# A Nanobody Against a Helical Face of a DUF721 Protein

An asparagine near the end of a helix, set between an arginine and a phenylalanine, marked this site on a DUF721 domain-containing protein. Around it lay a mostly helical surface of aromatic, aliphatic and charged side chains. All structures and binding outcomes described here were computed, and none was measured.

Target sequence (possibly a single domain): MKRIKDILNSVIEDIGIKKRVEVAEFVNFAQDFFFRNFGEEITHLFVKKKVLFVGVKSPALRTELQMKKLYLINKVNQEFGKEVIEDIRFIRGK

Starting nanobody: QVQLQESGGGLVQAGGSLRLSCAASGSISSDSSTTWYRQAPGKQREWVATMLDPDFILYASSVEGRFTLSRDNAKNTVYLQMNSLKPEDTAVYYCNLGRRYDDYWGQGTQVTVSS

This is the structural model for those sequences.
């Protein structure tokens, strides 16, 4: 008979795995979304603590994207189909 | 299947204007983004302009104020109006029509701006 502690640990592990897979799928989607729309201006992307970080080469584009981030957060989450991120930070590209 | 065809390129003197067209064989939905790129010989492909929707249009700083992106959904066509052209604008221009899972590219149209 499994103890309640062992069942809870298995459920917690499964939830953690599903979240990691979801974030990886989201990163692949977001890479496609930003590269398709802005091309080589986009240098790198990653997610950290529900924040999507996006590297942008042009300072002017970076500023304009930052001014529109609420729209972009909603657009990216809506097109992905799940609300994975709460914020986007446009950072210096490489 | 959506097919894209760019047109409207050509030779023009500096200071002149051209209007590029990107015609799609299927309907362009409101979800589709439209992006223009250009590539000059020996250079990396350069982002020019993007319309995420009619109210969200962004331009590269090198073309802002001179180029205007627009869409005619009834004609399934996207336009790039290019004014005050400079020799630096010489390139092959490509359009891209994107959706979440679709990525469609045209064949390109040559723009040559002489001084």
């Amino acid at each position: 008979m499994k103890r309640i502690k062992d069942i809870l640990n298995s459920v917690i592990e499964d939830i953690g795995i599903k979240k990691r897979v979801e974030v990886a799928e989201f990163v692949n989607f977001a890479q496609d979304f930003f590269f398709r729309n802005f091309g080589e201006e986009i240098t790198h992307l990653f997610v950290k603590k529900k924040v999507l970080f996006v590297g942008v080469k042009s300072p002017a584009l970076r500023t304009e994207l930052q001014m529109k981030k609420l729209y972009l957060i909603n657009k990216v989450n809506q097109e992905f189909g799940k609300e994975v991120i709460e914020d986007i930070r446009f950072i210096r590209g490489k | 299947q959506v097919q894209l065809q760019e047109s409207g390129g050509g030779l023009v003197q500096a200071g002149g204007s051209l209007r590029l067209s990107c015609a799609a064989s299927g309907s362009i939905s409101s979800d589709s983004s439209t992006t223009w790129y250009r590539q000059a010989p020996g250079k990396q492909r350069e982002w020019v302009a993007t319309m995420l929707d009619p109210d969200f249009i962004l331009y590269a700083s090198s073309v802002e104020g001179r180029f205007t992106l627009s869409r005619d959904n009834a004609k399934n066509t996207v336009y790039l109006q290019m004014n005050s052209l400079k020799p630096e604008d010489t390139a092959v221009y490509y359009c891209n029509l994107g959706r979440r899972y679709d990525d469609y590219w045209g064949q390109g149209t040559q723009v040559t701006v002489s001084s």

Numbering runs sequentially along each chain and follows no antibody scheme. In the starting model, the binder's S33, W47, T50 and L52 surrounded that asparagine, the target's N37, while CDR2 reached toward the target's Y71 and CDR3 toward its E79. Each step altered the working design, meaning the best binder so far.

## 1. L58N

In the L58N variant, predicted binding was weaker than in the starting design. The CDR2 leucine had rested against the target's F38, E64 and L65. Asparagine touched F38 and L61 instead, and the salt bridge from binder R45 to target E40 disappeared. An amide was probably a poor match for this largely nonpolar patch, and leucine stayed.

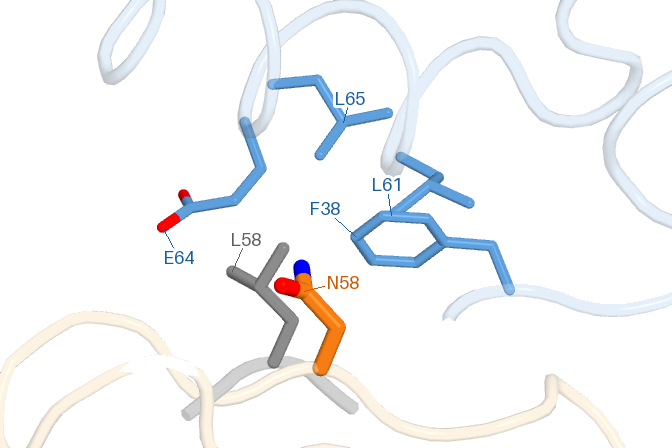
L58N beside target F38, L61, E64 and L65, with the old side chain gray, the new one orange and target residues blue. Each close-up shows one of several predicted models, with close polar atoms joined by dashes; some don't hold up in repeat predictions, and the text doesn't count them.

## 2. S33A, P54A and D103S

Together, S33A, P54A and D103S appeared to leave predicted affinity lower. In CDR1, alanine lacked the hydroxyl through which S33 had hydrogen-bonded to the target's R36 and N37, and merely leaned on N37. Binder position 54 made no lasting contact in either form, and 103 only grazed the target. The pose shifted, and binder T35 and Y37 lost backbone partners on the target. No substitution could be blamed individually, and all were dropped.

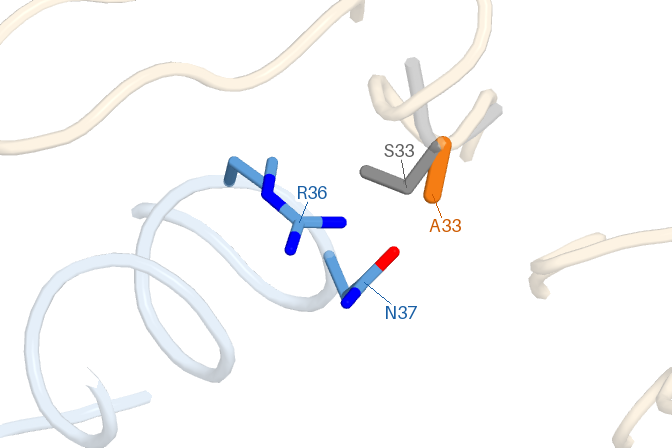
S33A near target R36 and N37, with the old binder laid onto the new pose.

## 3. T50Q, F56W and R100H

After T50Q, F56W and R100H, the binder showed a predicted loss of affinity. Glutamine kept the hydrogen bond from CDR2 position 50 to the target's N37 backbone. The larger tryptophan gave up target K68 and reached F33, F38 and K75, while histidine in CDR3 left target E79 for R36. Added bulk in CDR2 may have caused the accompanying shift in pose, but the effects could not be separated. The starting design stood.

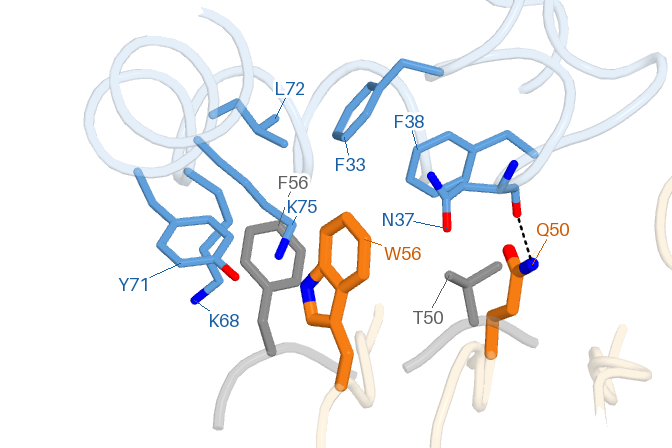
F56W and T50Q among target F33, N37, F38, K68, Y71, L72 and K75.

## 4. T50A

Set against the working design, the T50A variant was predicted to be far inferior in binding. Threonine had both nestled against the target's N37 and hydrogen-bonded to its backbone. With alanine, which has no hydroxyl and less surface, the binder found no reliable placement. This suggested that T50 helped to seat the interface, and it was retained.

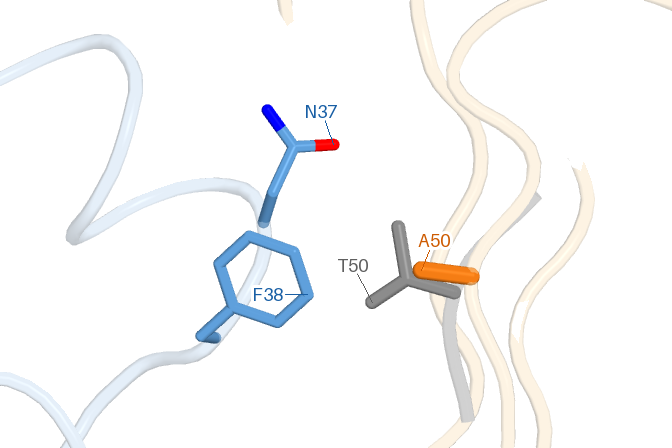
T50A next to target N37 and F38.

## 5. R100G

Following R100G, the binder was expected to hold the target more tightly. Arginine had lain against the target's E79 and hydrogen-bonded to its backbone. Glycine bonded to E79 through its own backbone, and binder N96 and D103 settled against target R36, although the R45 salt bridge was lost. Removing the side chain may have let CDR3 fit more closely. R100G entered the working design.

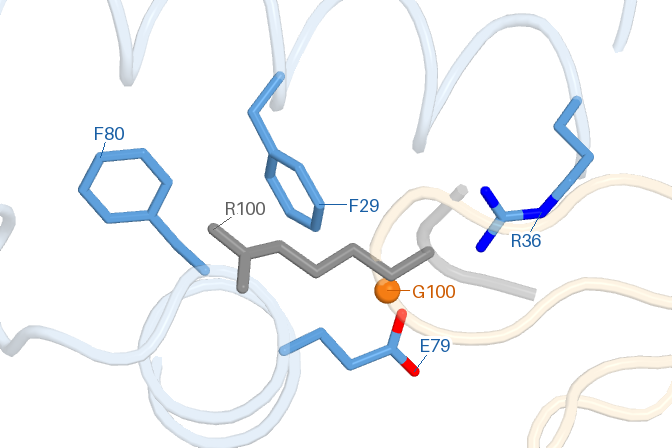
R100G with target F29, R36, E79 and F80.

## 6. N96Y

With N96Y, the modelled association was weaker than in the working design. Tyrosine lay against the target's R36, as the CDR3 asparagine had, but binder D103 lost its contact with that arginine. The ring perhaps crowded out a favorably charged neighbor without gaining a new partner. Asparagine was kept.

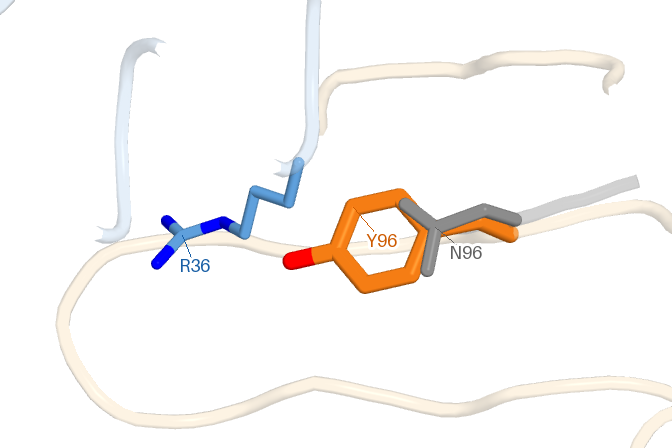
N96Y against target R36.

## 7. F56Y

F56Y seemed to lower the computed affinity. Both CDR2 rings lay against the target's K68, Y71 and L72, but with tyrosine, binder L58 lost target L61 and E64, and binder T50 lost target F38. The added hydroxyl may have disturbed a close nonpolar fit, so phenylalanine remained.

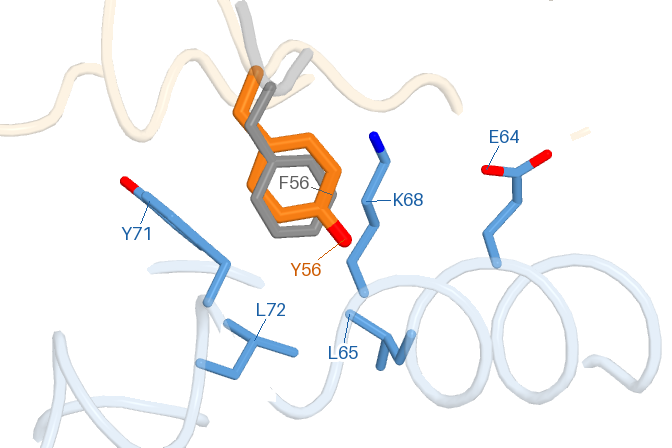
F56Y among target E64, L65, K68, Y71 and L72.

## 8. G100H

G100H brought a predicted loss of affinity relative to the working design. Glycine's backbone hydrogen bond to the target's E79 gave way to a glancing contact with R36, and binder Y101 came off target F29. Like arginine before it, histidine apparently fitted this part of CDR3 less well than glycine, which stayed.

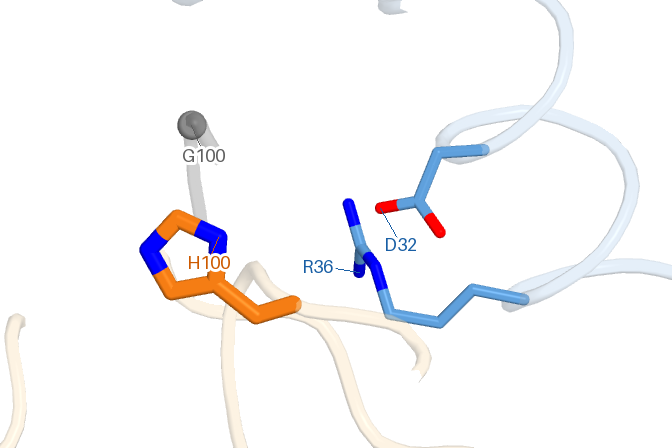
G100H near target D32 and R36, with the old binder laid onto the new pose.

## 9. S33N, T35V and L58T

The variant carrying S33N, T35V and L58T proved superior to the working design in predicted binding. Serine had hydrogen-bonded to the target's N37; the longer asparagine rested on it and bonded to K75 and E79, as suits an amide that can both accept and donate. Valine preserved the contact of binder position 35 with N37, and threonine kept the leucine's partners, target F38, L61 and E64. Binder F56 also gained target L65. The credit could not be divided, and all three were carried forward.

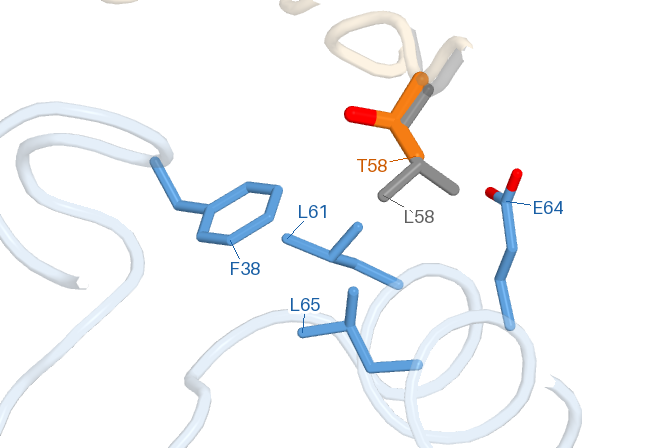
L58T beside target F38, L61, E64 and L65.

## 10. G100P

After G100P, the binder was predicted to grip the target less tightly. Proline pressed against the target's F29, D32 and F33, but the backbone hydrogen bond to E79 vanished, as did the bond from binder N33 to E79. Proline has no backbone NH and restricts the chain, which plausibly forced CDR3 into a poorer arrangement despite its new contacts. Glycine was again retained.

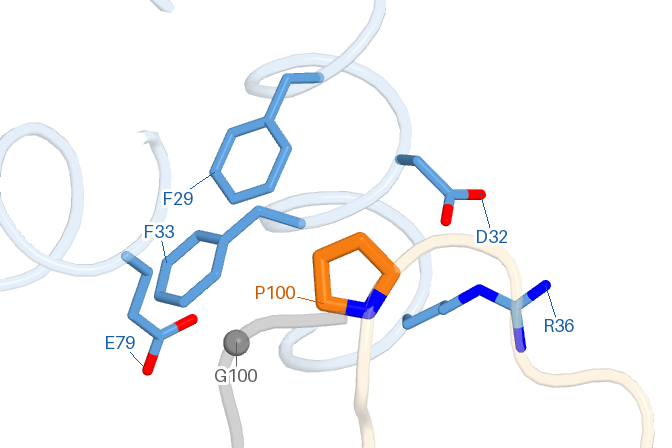
G100P with target F29, D32, F33, R36 and E79, the old binder laid onto the new pose.

## 11. R99Y

In the R99Y variant, the computed attachment was stronger than in the working design. The CDR3 arginine had rested on the target's E79. Tyrosine kept that contact and added a hydrogen bond to Q78, although binder L52 lost a backbone bond to target Y71. A rigid ring with a polar tip seemed to suit this surface better than a flexible positive chain. R99Y was adopted.

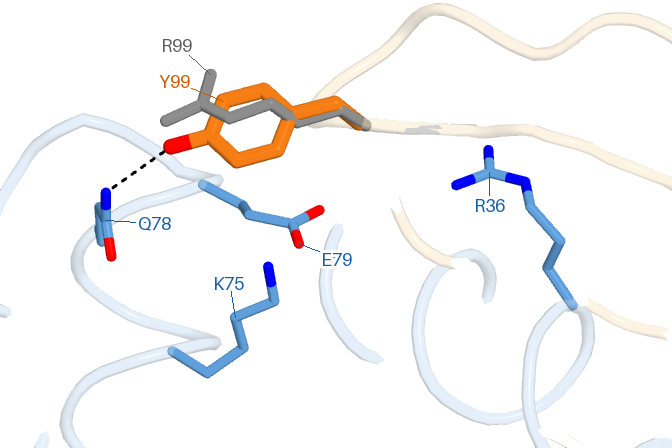
R99Y near target R36, K75, Q78 and E79.

## 12. Y101F

Y101F appeared to leave predicted affinity about where it was. The CDR3 tyrosine had lain against the target's F29, and phenylalanine touched both F29 and F80. The hydroxyl therefore seemed dispensable, but the extra contact brought no clear benefit. The working design kept tyrosine.

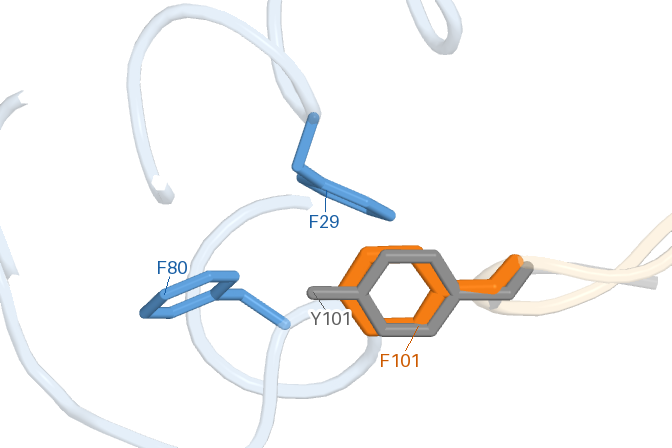
Y101F beside target F29 and F80.

## 13. T34I

After T34I, the binder showed approximate parity with the working design in modelled affinity. Neither residue at this CDR1 position made a persistent contact with the target. Binder L52 regained its backbone bond to target Y71, to no evident advantage, and the substitution was not kept.

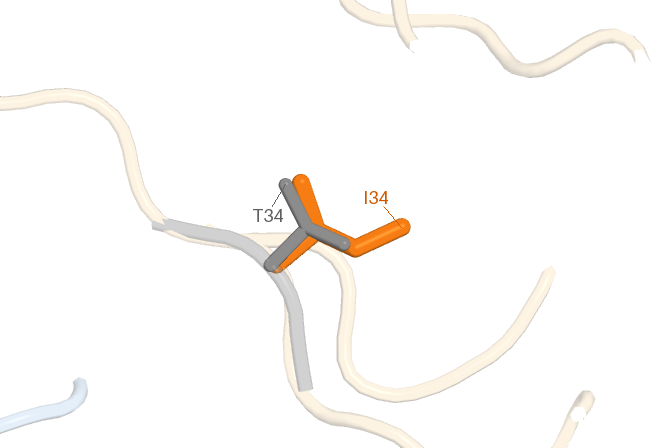
T34I, with no target residue close enough to be drawn.

## 14. S32D

Compared with the working design, the S32D variant was far inferior in predicted binding. Neither serine nor aspartate at this CDR1 position steadily touched the target, so direct contacts offered no explanation. Next door, however, binder N33 lost its hydrogen bonds to target K75 and E79 and bonded to N37 instead. The new charge may have reshaped the loop or been unfavorable near E79. Serine stayed.

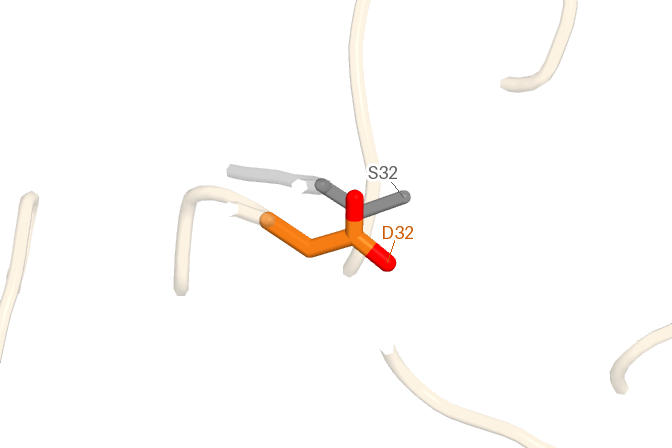
S32D, with no target residue near enough to be shown.

## 15. D55S, Y101F and D103S

Following D55S, Y101F and D103S, the binder was expected to hold the target about as tightly as before. CDR2 position 55 went from brushing the target's K68 to brushing Y71, and F101 again reached target F80. S103 rested on target R36 as aspartate had, hinting that a negative charge was not essential there. The set was not adopted.

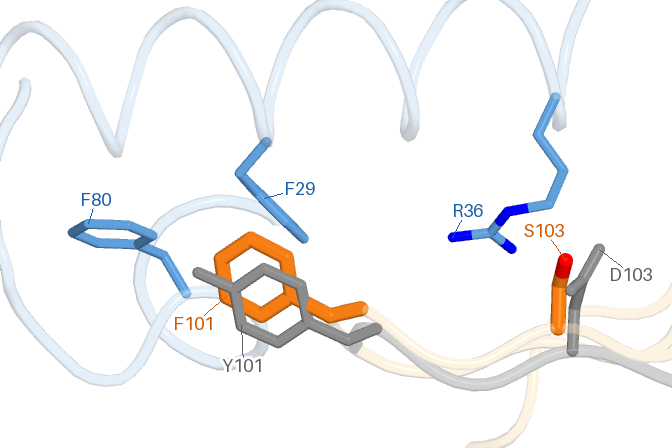
Y101F and D103S with target F29, R36 and F80.

## 16. D55S

With D55S alone, predicted binding was about as strong as in the working design. Serine again traded a faint contact with the target's K68 for one with Y71, while binder L52 gained target K75. Position 55 seemed too peripheral for its charge to matter much, and aspartate remained.

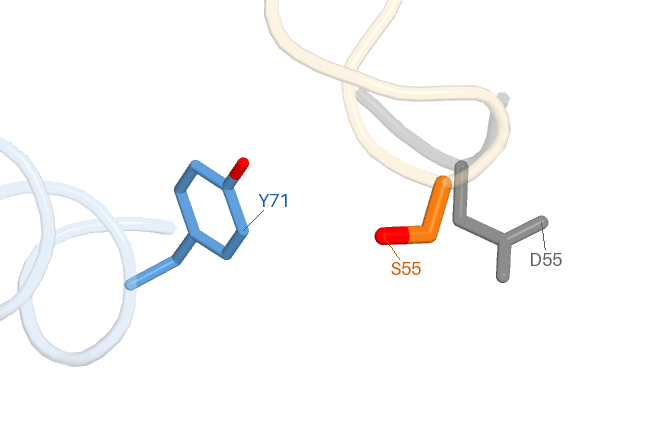
D55S near target Y71.

## The resulting design

The best design overall was that of step 11, carrying S33N, T35V, L58T, R99Y and R100G. It was predicted to bind far better than the starting nanobody, with a confidently modelled interface.

Final sequence: QVQLQESGGGLVQAGGSLRLSCAASGSISSDSNTVWYRQAPGKQREWVATMLDPDFITYASSVEGRFTLSRDNAKNTVYLQMNSLKPEDTAVYYCNLGYGYDDYWGQGTQVTVSS

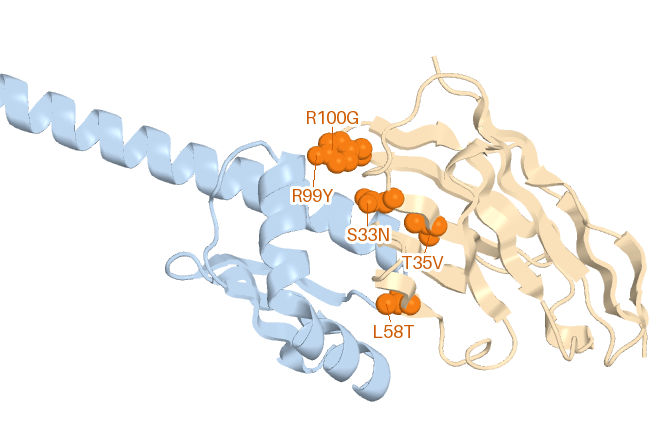
The whole final complex, with the target pale blue, the binder pale orange and side chains that differ from the start as orange spheres.

## What the target asked of a binder

The predictions favored a binder anchored on the target's helix end, from F35 to G39. Binder Y37, W47 and T50 hydrogen-bonded to the backbone there, and the small hydroxyl-bearing T50 could not be pared to alanine. Binder Y37 and W47 were never varied, so their importance was inferred from contacts alone.

Against the target's F38, L65, Y71 and L72, the models preferred phenylalanine to tyrosine at binder position 56, with D53 bonding to Y71 nearby. Position 58 accepted leucine or, alongside other substitutions, threonine, both of which offer nonpolar surface.

Around the target's K75, Q78 and E79, neutral hydrogen-bonding groups were favored: tyrosine at binder position 99, the bare backbone of glycine at 100, and asparagine at 33, though the last succeeded only as part of a set. Either aromatic residue at 101 served against target F29, and positions 34 and 55 tolerated the changes tried.

The predictions argued against aspartate at binder position 32, alanine at 50, asparagine at 58, tyrosine at 56 or 96, and every side chain tried in place of G100.